The target is a bacterial Hsp20/alpha crystallin family protein.

Target sequence: MAKNLFKVAPDTVAYADGKTHKLIVEFAIPGAPTETIDVKILGDSIHLKAPAKNIEYVAVLALTWPVKPDKGEATYEHGLLRIEVPFKDPMEDAVKVVVKTGAVETKPKISTTGVAPPAVERSNDKAVAGKAV

Starting binder sequence: ERILTISILAAANPDGPSPEARRRVRRLERKMRRLADRMNADVVVRVKRFPGIWMYEYFLYRRRRQ

All structures and effects on binding described here are computed predictions, not measurements.

What does M32I, in the helix of the starting binder, do to binding?

Result: It is expected to reduce affinity sharply. Binder Met32 makes no consistent contact with the target, yet with isoleucine there the complex can no longer be modelled reliably. No lost contact at this position explains the drop. The starting design remains the template, the best design so far and the one to which the next mutation is applied.

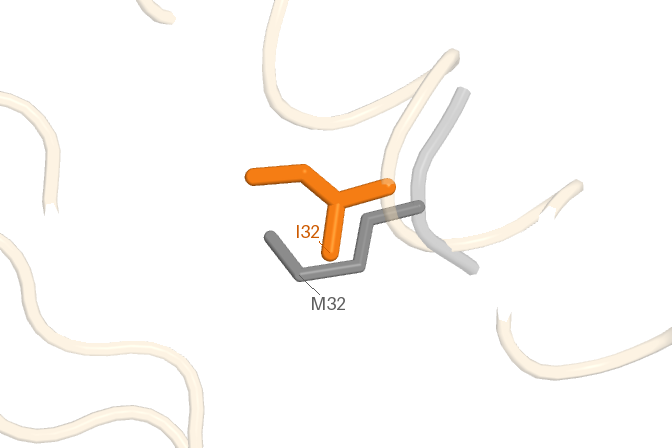
M32I, with no target residue near enough to draw; in the close-ups, the old side chain is gray, the new one orange and target residues blue. Each close-up shows one of several predicted models, with close polar atoms joined by dashes; the text goes by what most predictions agree on, which may be fewer bonds.

How does A21Q, a longer and polar side chain in the same helix, fare?

Result: A large loss of affinity is predicted. Binder Ala21 has no regular partner on the target, and the glutamine variant cannot be placed with confidence, so the contacts offer no explanation. The template is unchanged.

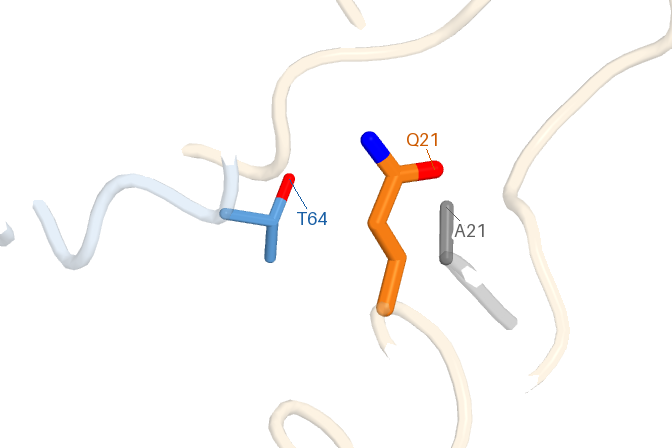
A21Q, shown with target Thr64.

What happens with A11L, on the binder's first strand?

Result: This mutation is expected to enhance affinity greatly. Binder Ala11 touches only target Trp65, whereas leucine lies against both Trp65 and Phe87. The longer hydrocarbon side chain probably covers aromatic surface that a methyl group cannot reach, and shielding such surface from water generally favors association. The A11L variant becomes the template.

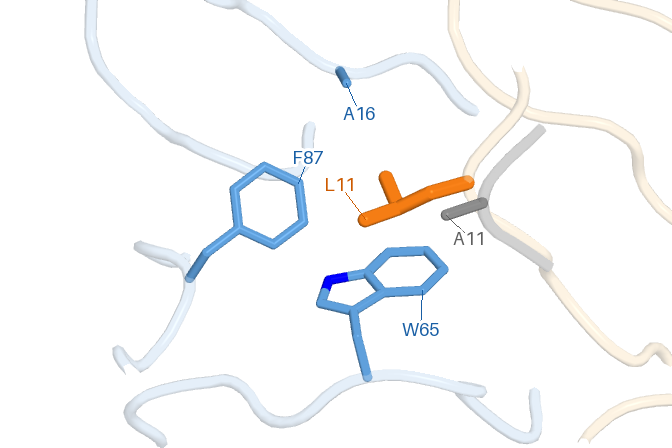
A11L, shown with target Ala16, Trp65 and Phe87.

Two residues back along that strand, what is the effect of L9V?

Result: Predicted affinity falls steeply. Binder Leu9 rests against target Ala14, Leu61 and Leu63, while its backbone hydrogen-bonds to target Ala62 and Thr64. Valine keeps those bonds and both leucine contacts but loses Ala14. Being one carbon shorter, it seems unable to span this hydrophobic patch, even with the strand pairing intact. Leu9 stays.

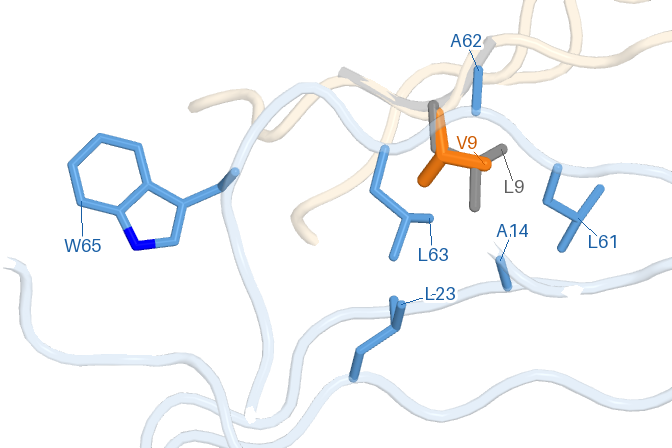
L9V, with target residues including Ala14, Leu23, Leu61 and Leu63.

What does M32I do in a template that carries Leu11?

Result: This time it is expected to enhance affinity. Neither methionine nor isoleucine at this helix position keeps in contact with the target, so any benefit is presumably indirect, perhaps through the binder's own packing. The same mutation scored very differently in the starting design, which shows how much an outcome can depend on the rest of the sequence. The template is now A11L+M32I.

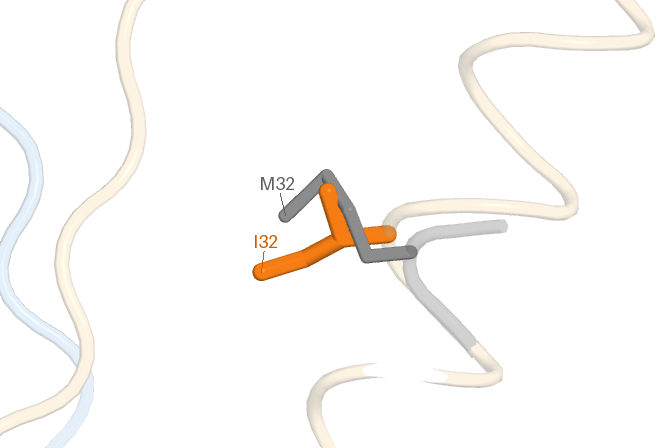
M32I, with no target residue close enough to be shown.

How does the first strand respond to L9T?

Result: Affinity is predicted to be much lower. In the template, binder Leu9 sits among target Ala14, Leu23, Leu61 and Leu63; with threonine, no dependable binding arrangement emerges. Threonine is about as short as valine and also carries a hydroxyl, a likely mismatch for these nonpolar neighbors. The template keeps leucine.

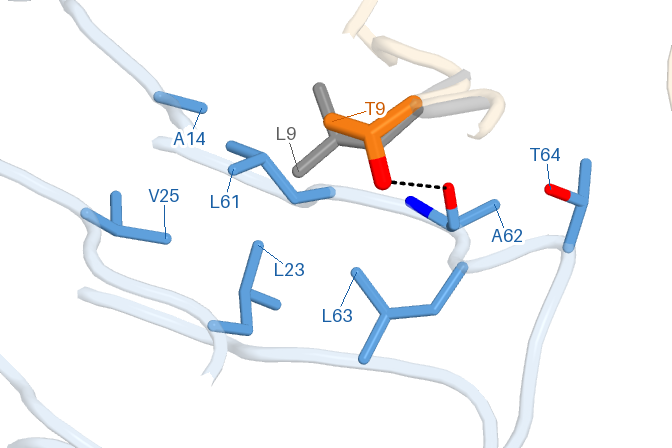
L9T, with target residues including Ala14, Leu23, Val25, Leu61 and Leu63.

What about I6M, nearer the beginning of that strand?

Result: Expected affinity is essentially unchanged. Binder Ile6 leans on target Val60, which methionine only grazes. Since loosening this contact makes so little difference, its exact fit may matter less than the fit at binder position 9. The mutation is not carried forward.

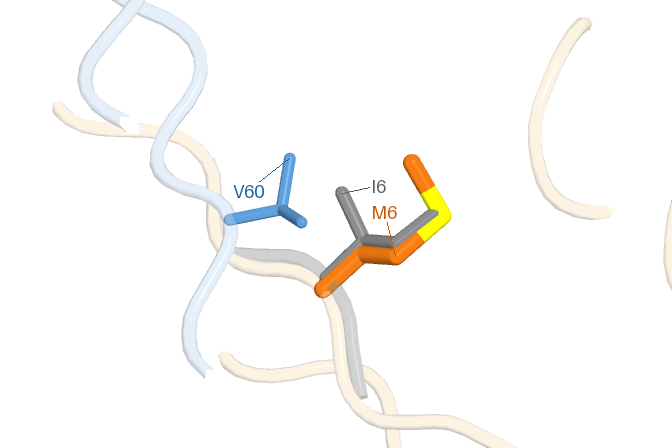
I6M, shown with target Val60.

Moving to the binder's third strand, what does I53R do?

Result: It is expected to reduce affinity severely. Binder Ile53 nestles against target Ala14, Tyr15, Ala16 and Leu23, while the arginine variant has no reliable placement. A plausible reading is that this largely nonpolar patch offers nothing to repay the cost of removing water from a charged group. Ile53 is retained.

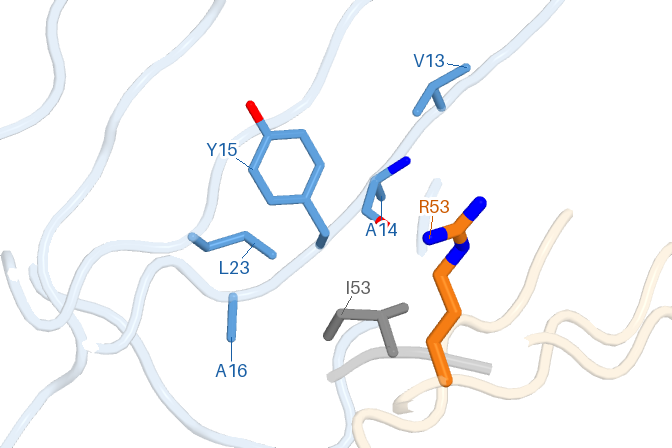
I53R, shown with target Val13, Ala14, Tyr15, Ala16 and Leu23.

Back on the first strand, how does L11M compare with the template?

Result: The variant is predicted to bind more weakly. Methionine reaches the same target residues as leucine, Trp65 and Phe87, so the contacts alone do not explain the difference. Its flexible, unbranched chain may fit the rings less snugly or give up more freedom on binding. Leu11 stays.

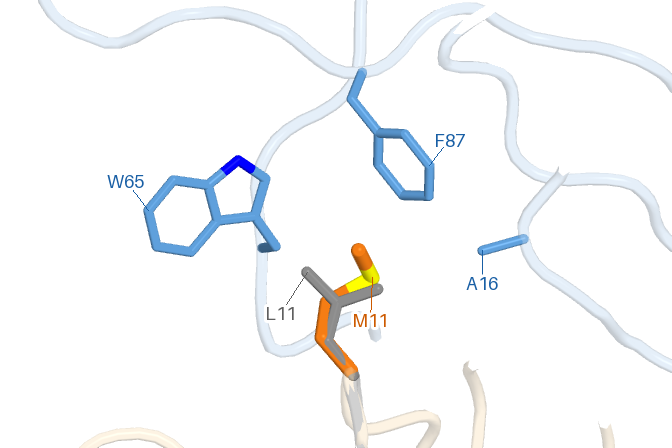
L11M, shown with target Ala16, Trp65 and Phe87.

What follows from M55F, which puts an aromatic ring on the third strand?

Result: A large reduction in affinity is expected. Binder Met55 contacts target Thr12, and phenylalanine keeps that contact while adding target Leu61. Elsewhere, however, the salt bridge between Lys48, on the binder's second strand, and target Asp11 disappears. The rigid ring may shift this part of the interface enough to separate the charges, costing more than the new contact returns. The template keeps Met55.

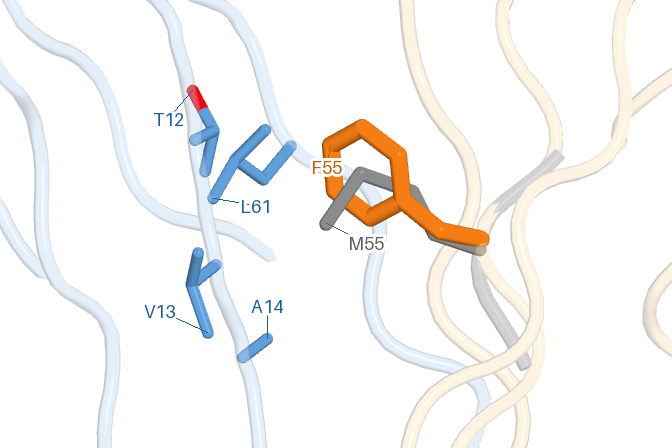
M55F, shown with target Thr12, Val13, Ala14 and Leu61.

How does I8W, in the middle of the first strand, affect binding?

Result: Computed affinity drops a long way. Binder Ile8 only brushes target Ala62 and Thr64, and the position of the tryptophan variant on the target is uncertain. Neighboring side chains on a strand point to opposite faces, so residue 8 should face away from the patch that binder Leu9 occupies. A bulky indole there might crowd the paired strands or the binder's own fold. Ile8 remains.

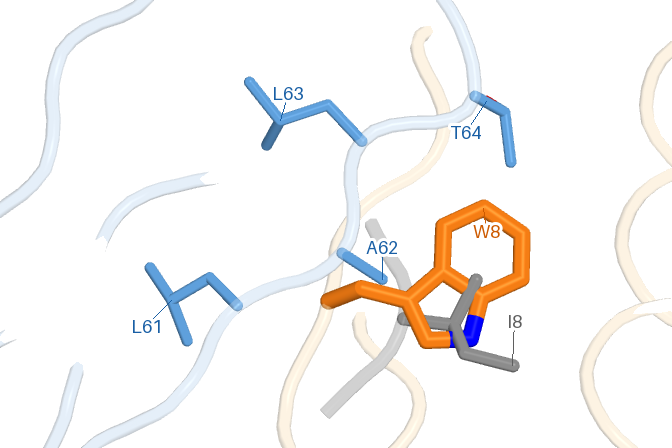
I8W, with the variant laid onto the earlier design's pose, beside target Leu61, Ala62, Leu63 and Thr64.

What does serine do at binder position 9, in L9S?

Result: It is expected to reduce affinity heavily. The variant yields no trustworthy model of the complex, and serine is probably too small and polar to replace leucine against target Ala14, Leu23, Leu61 and Leu63. Valine, threonine and serine are all shorter than leucine, and valine suffers despite being nonpolar, which suggests that reach is central here. The template is unchanged.

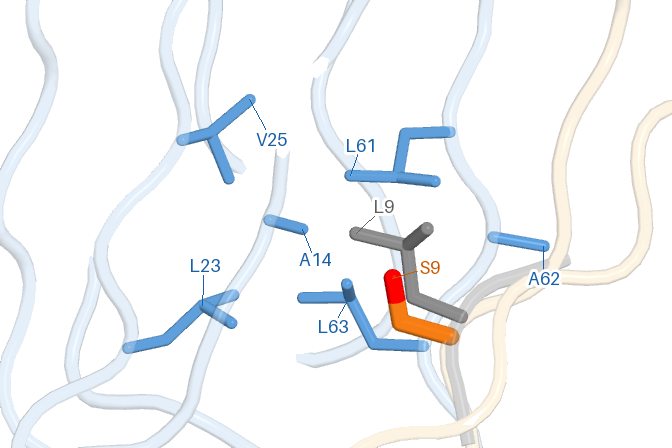
L9S, with target residues including Ala14, Leu23, Val25, Leu61 and Leu63.

What is the effect of T5F, early in the first strand?

Result: Weaker binding is predicted. Binder Thr5 touches target Ala9, and phenylalanine touches both Ala9 and Ala59, so no lost contact accounts for the outcome. Perhaps two small alanines give a large ring too little shelter. As with M55F, touching more of the target does not ensure a better design. Thr5 is kept.

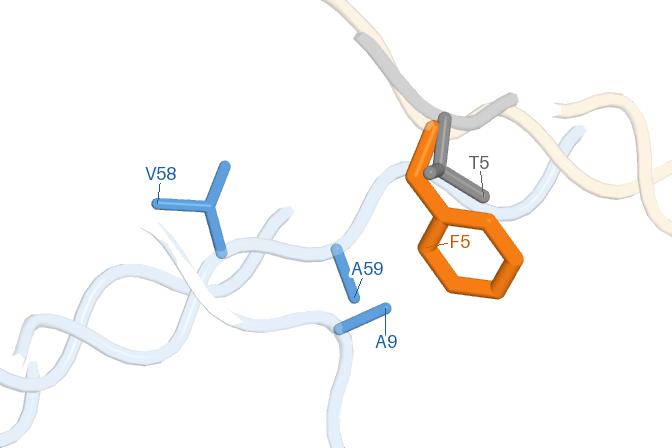
T5F, with the old binder laid onto the new pose, beside target Ala9, Val58 and Ala59.

How does the third strand take to I53Y?

Result: The mutation is expected to reduce affinity markedly. Where binder Ile53 fits against target Ala14, Tyr15, Ala16 and Leu23, tyrosine leaves the binding mode unresolved. Tyrosine is uncharged, so charge cannot be the whole story at this position. Both it and arginine are larger than isoleucine and end in a polar group, and the site may want something compact and aliphatic. Ile53 stays.

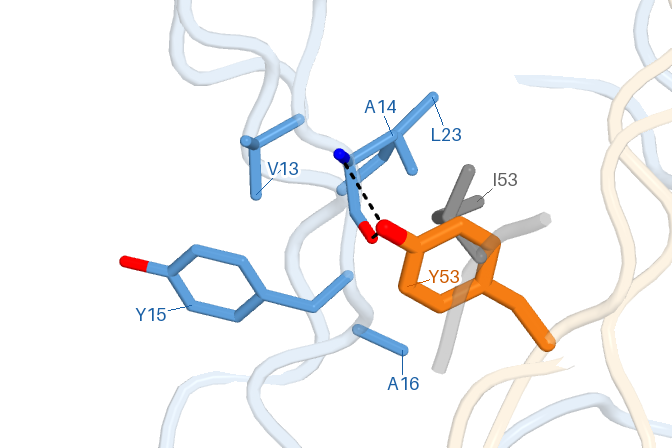
I53Y, shown with target Val13, Ala14, Tyr15, Ala16 and Leu23.

What does the helix mutation A21Q do on the A11L+M32I template?

Result: Here an enhancement of affinity is expected. Binder Ala21 has no lasting contact with the target, but glutamine extends far enough to hydrogen-bond with target Thr64, which the backbone of binder Leu9 also engages. Given the large predicted loss from this mutation in the starting design, the bond may pay off only when the rest of the interface is well seated. These variants do not separate the roles of Leu11 and Ile32 in that reversal. The template becomes A11L+A21Q+M32I.

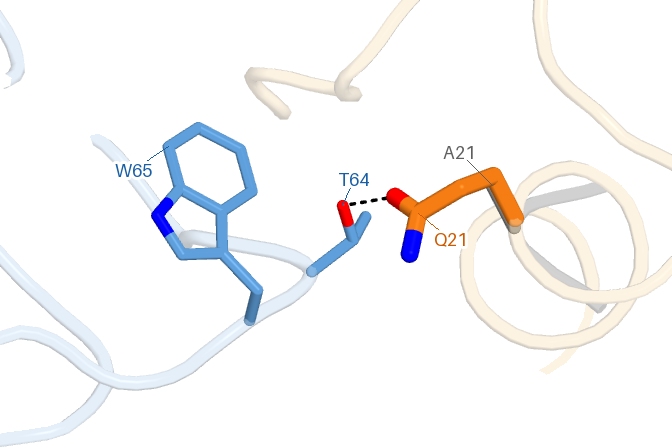
A21Q, shown with target Thr64 and Trp65.

What happens to binding with L11P, on the first strand?

Result: Predicted affinity is far lower. Binder Leu11 spans target Trp65 and Phe87, whereas proline, like the original alanine, contacts only Trp65. This supports the idea that reaching Phe87 matters. Proline also restricts the backbone and lacks an amide hydrogen, both of which tend to disfavor a strand. The template retains Leu11.

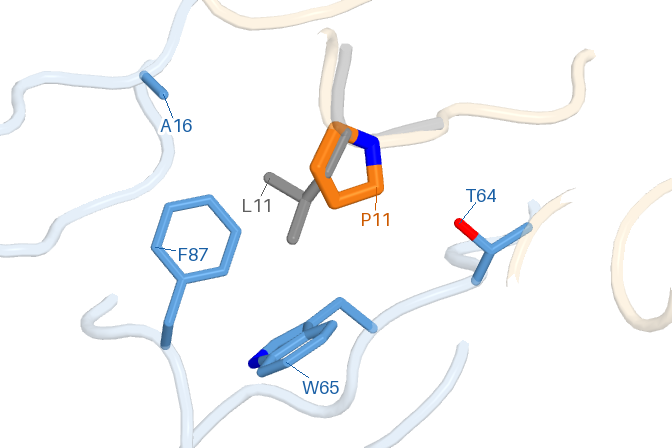
L11P, shown with target Ala16, Thr64, Trp65 and Phe87.

How does lysine fare on the third strand, in I53K?

Result: A major loss of affinity is predicted. Binder Ile53 now contacts target Trp65 as well as Ala14, Tyr15, Ala16 and Leu23, and the lysine variant cannot be positioned with any certainty. As with arginine and tyrosine, a longer side chain with a polar tip appears ill suited to this hydrophobic surface. Ile53 is kept.

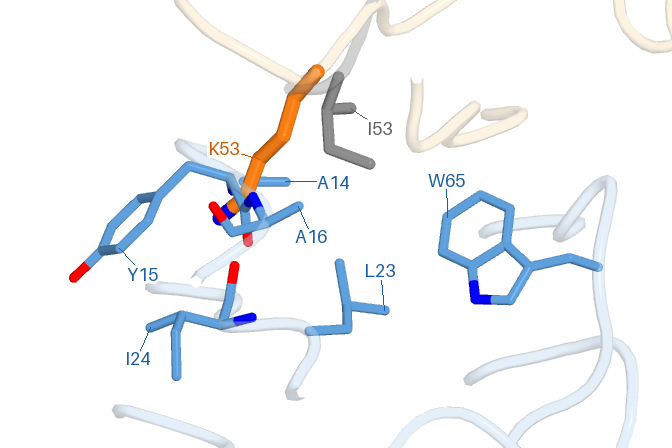
I53K, with the variant laid onto the earlier design's pose, beside target residues including Ala14, Tyr15, Ala16, Leu23 and Trp65.

What if binder Leu11 is exchanged for its isomer, in L11I?

Result: Affinity is expected to stay about level. Isoleucine preserves the contacts with target Trp65 and Phe87, and its backbone gains a hydrogen bond to target Thr64 with no evident net benefit. Set beside alanine, proline and methionine, this suggests that a branched aliphatic side chain long enough to touch both rings suits the position. The template does not change.

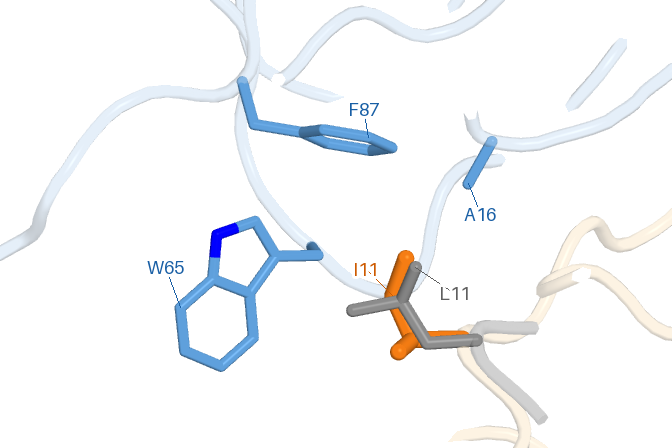
L11I, shown with target Ala16, Trp65 and Phe87.

On the binder's second strand, what does F50R do?

Result: Little or no change in affinity is predicted. Binder Phe50 lies over target Val13 and Ala14, and arginine covers both while also reaching target Tyr15. Elsewhere, the backbone of binder Leu11 gains a hydrogen bond to target Thr64, and binder Pro51 loses its contact with Tyr15, so gains and losses may cancel. Arginine's hydrocarbon stem can probably stand in for the ring while its charge stays in water, an option that binder position 53 seems to lack. Phe50 remains.

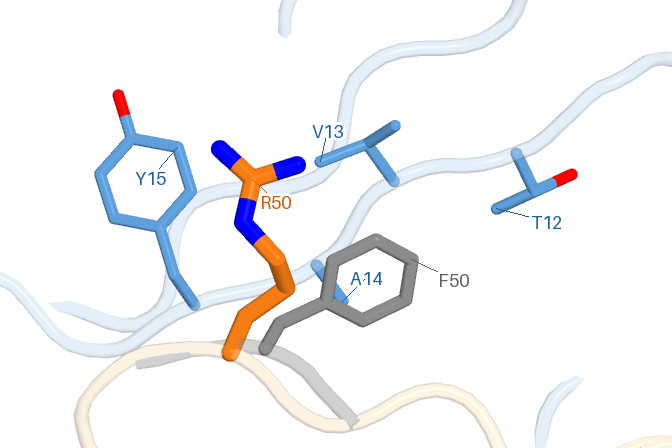
F50R, shown with target Thr12, Val13, Ala14 and Tyr15.

The best design overall is A11L+A21Q+M32I. Its interface is modelled with confidence, and it is expected to bind far more tightly than the starting design.

Final binder sequence: ERILTISILALANPDGPSPEQRRRVRRLERKIRRLADRMNADVVVRVKRFPGIWMYEYFLYRRRRQ

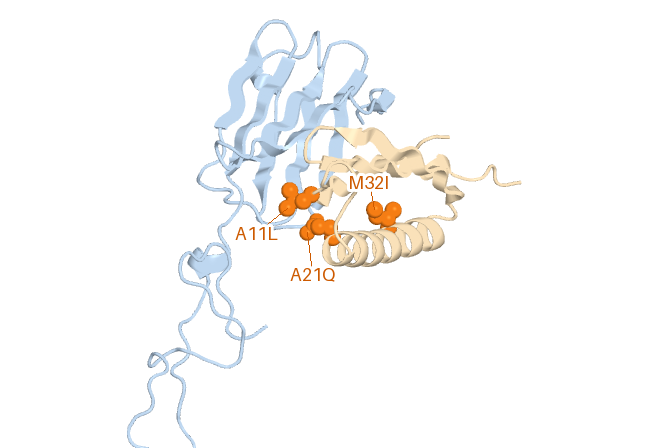
The whole final complex, with the target in pale blue, the binder in pale orange and the side chains that differ from the start as orange spheres.

What, then, does this target want from a binder? The predictions favor a strand that pairs with the target's backbone, through binder Ser7 and Leu9 against target Val60, Ala62 and Thr64, together with closely fitted aliphatic side chains at three positions. Binder position 9 does best with leucine, which in the final design reaches target Ala14, Leu23, Leu61, Leu63 and Trp65. Position 11 favors leucine or isoleucine against target Trp65 and Phe87. Position 53 favors isoleucine against target Ala14, Tyr15, Ala16, Leu23 and Trp65.

Around this core, the favored design has polar links from binder Lys48 to target Asp11 and from binder Gln21 and Arg24 to target Thr64. Binder Gln21 and Ile32 are predicted to help only in templates that already carry Leu11, so a mutation rejected in one background can be worth trying in another. Binder positions 6 and 50 look more forgiving, accepting methionine and arginine respectively.

Within the binder, the predictions argue against short or polar side chains at position 9, against alanine, proline or, less strongly, methionine at 11, and against charged or bulky residues at 53. They also disfavor the aromatic residues tried at 5, 8 and 55, even where the ring touches more of the target.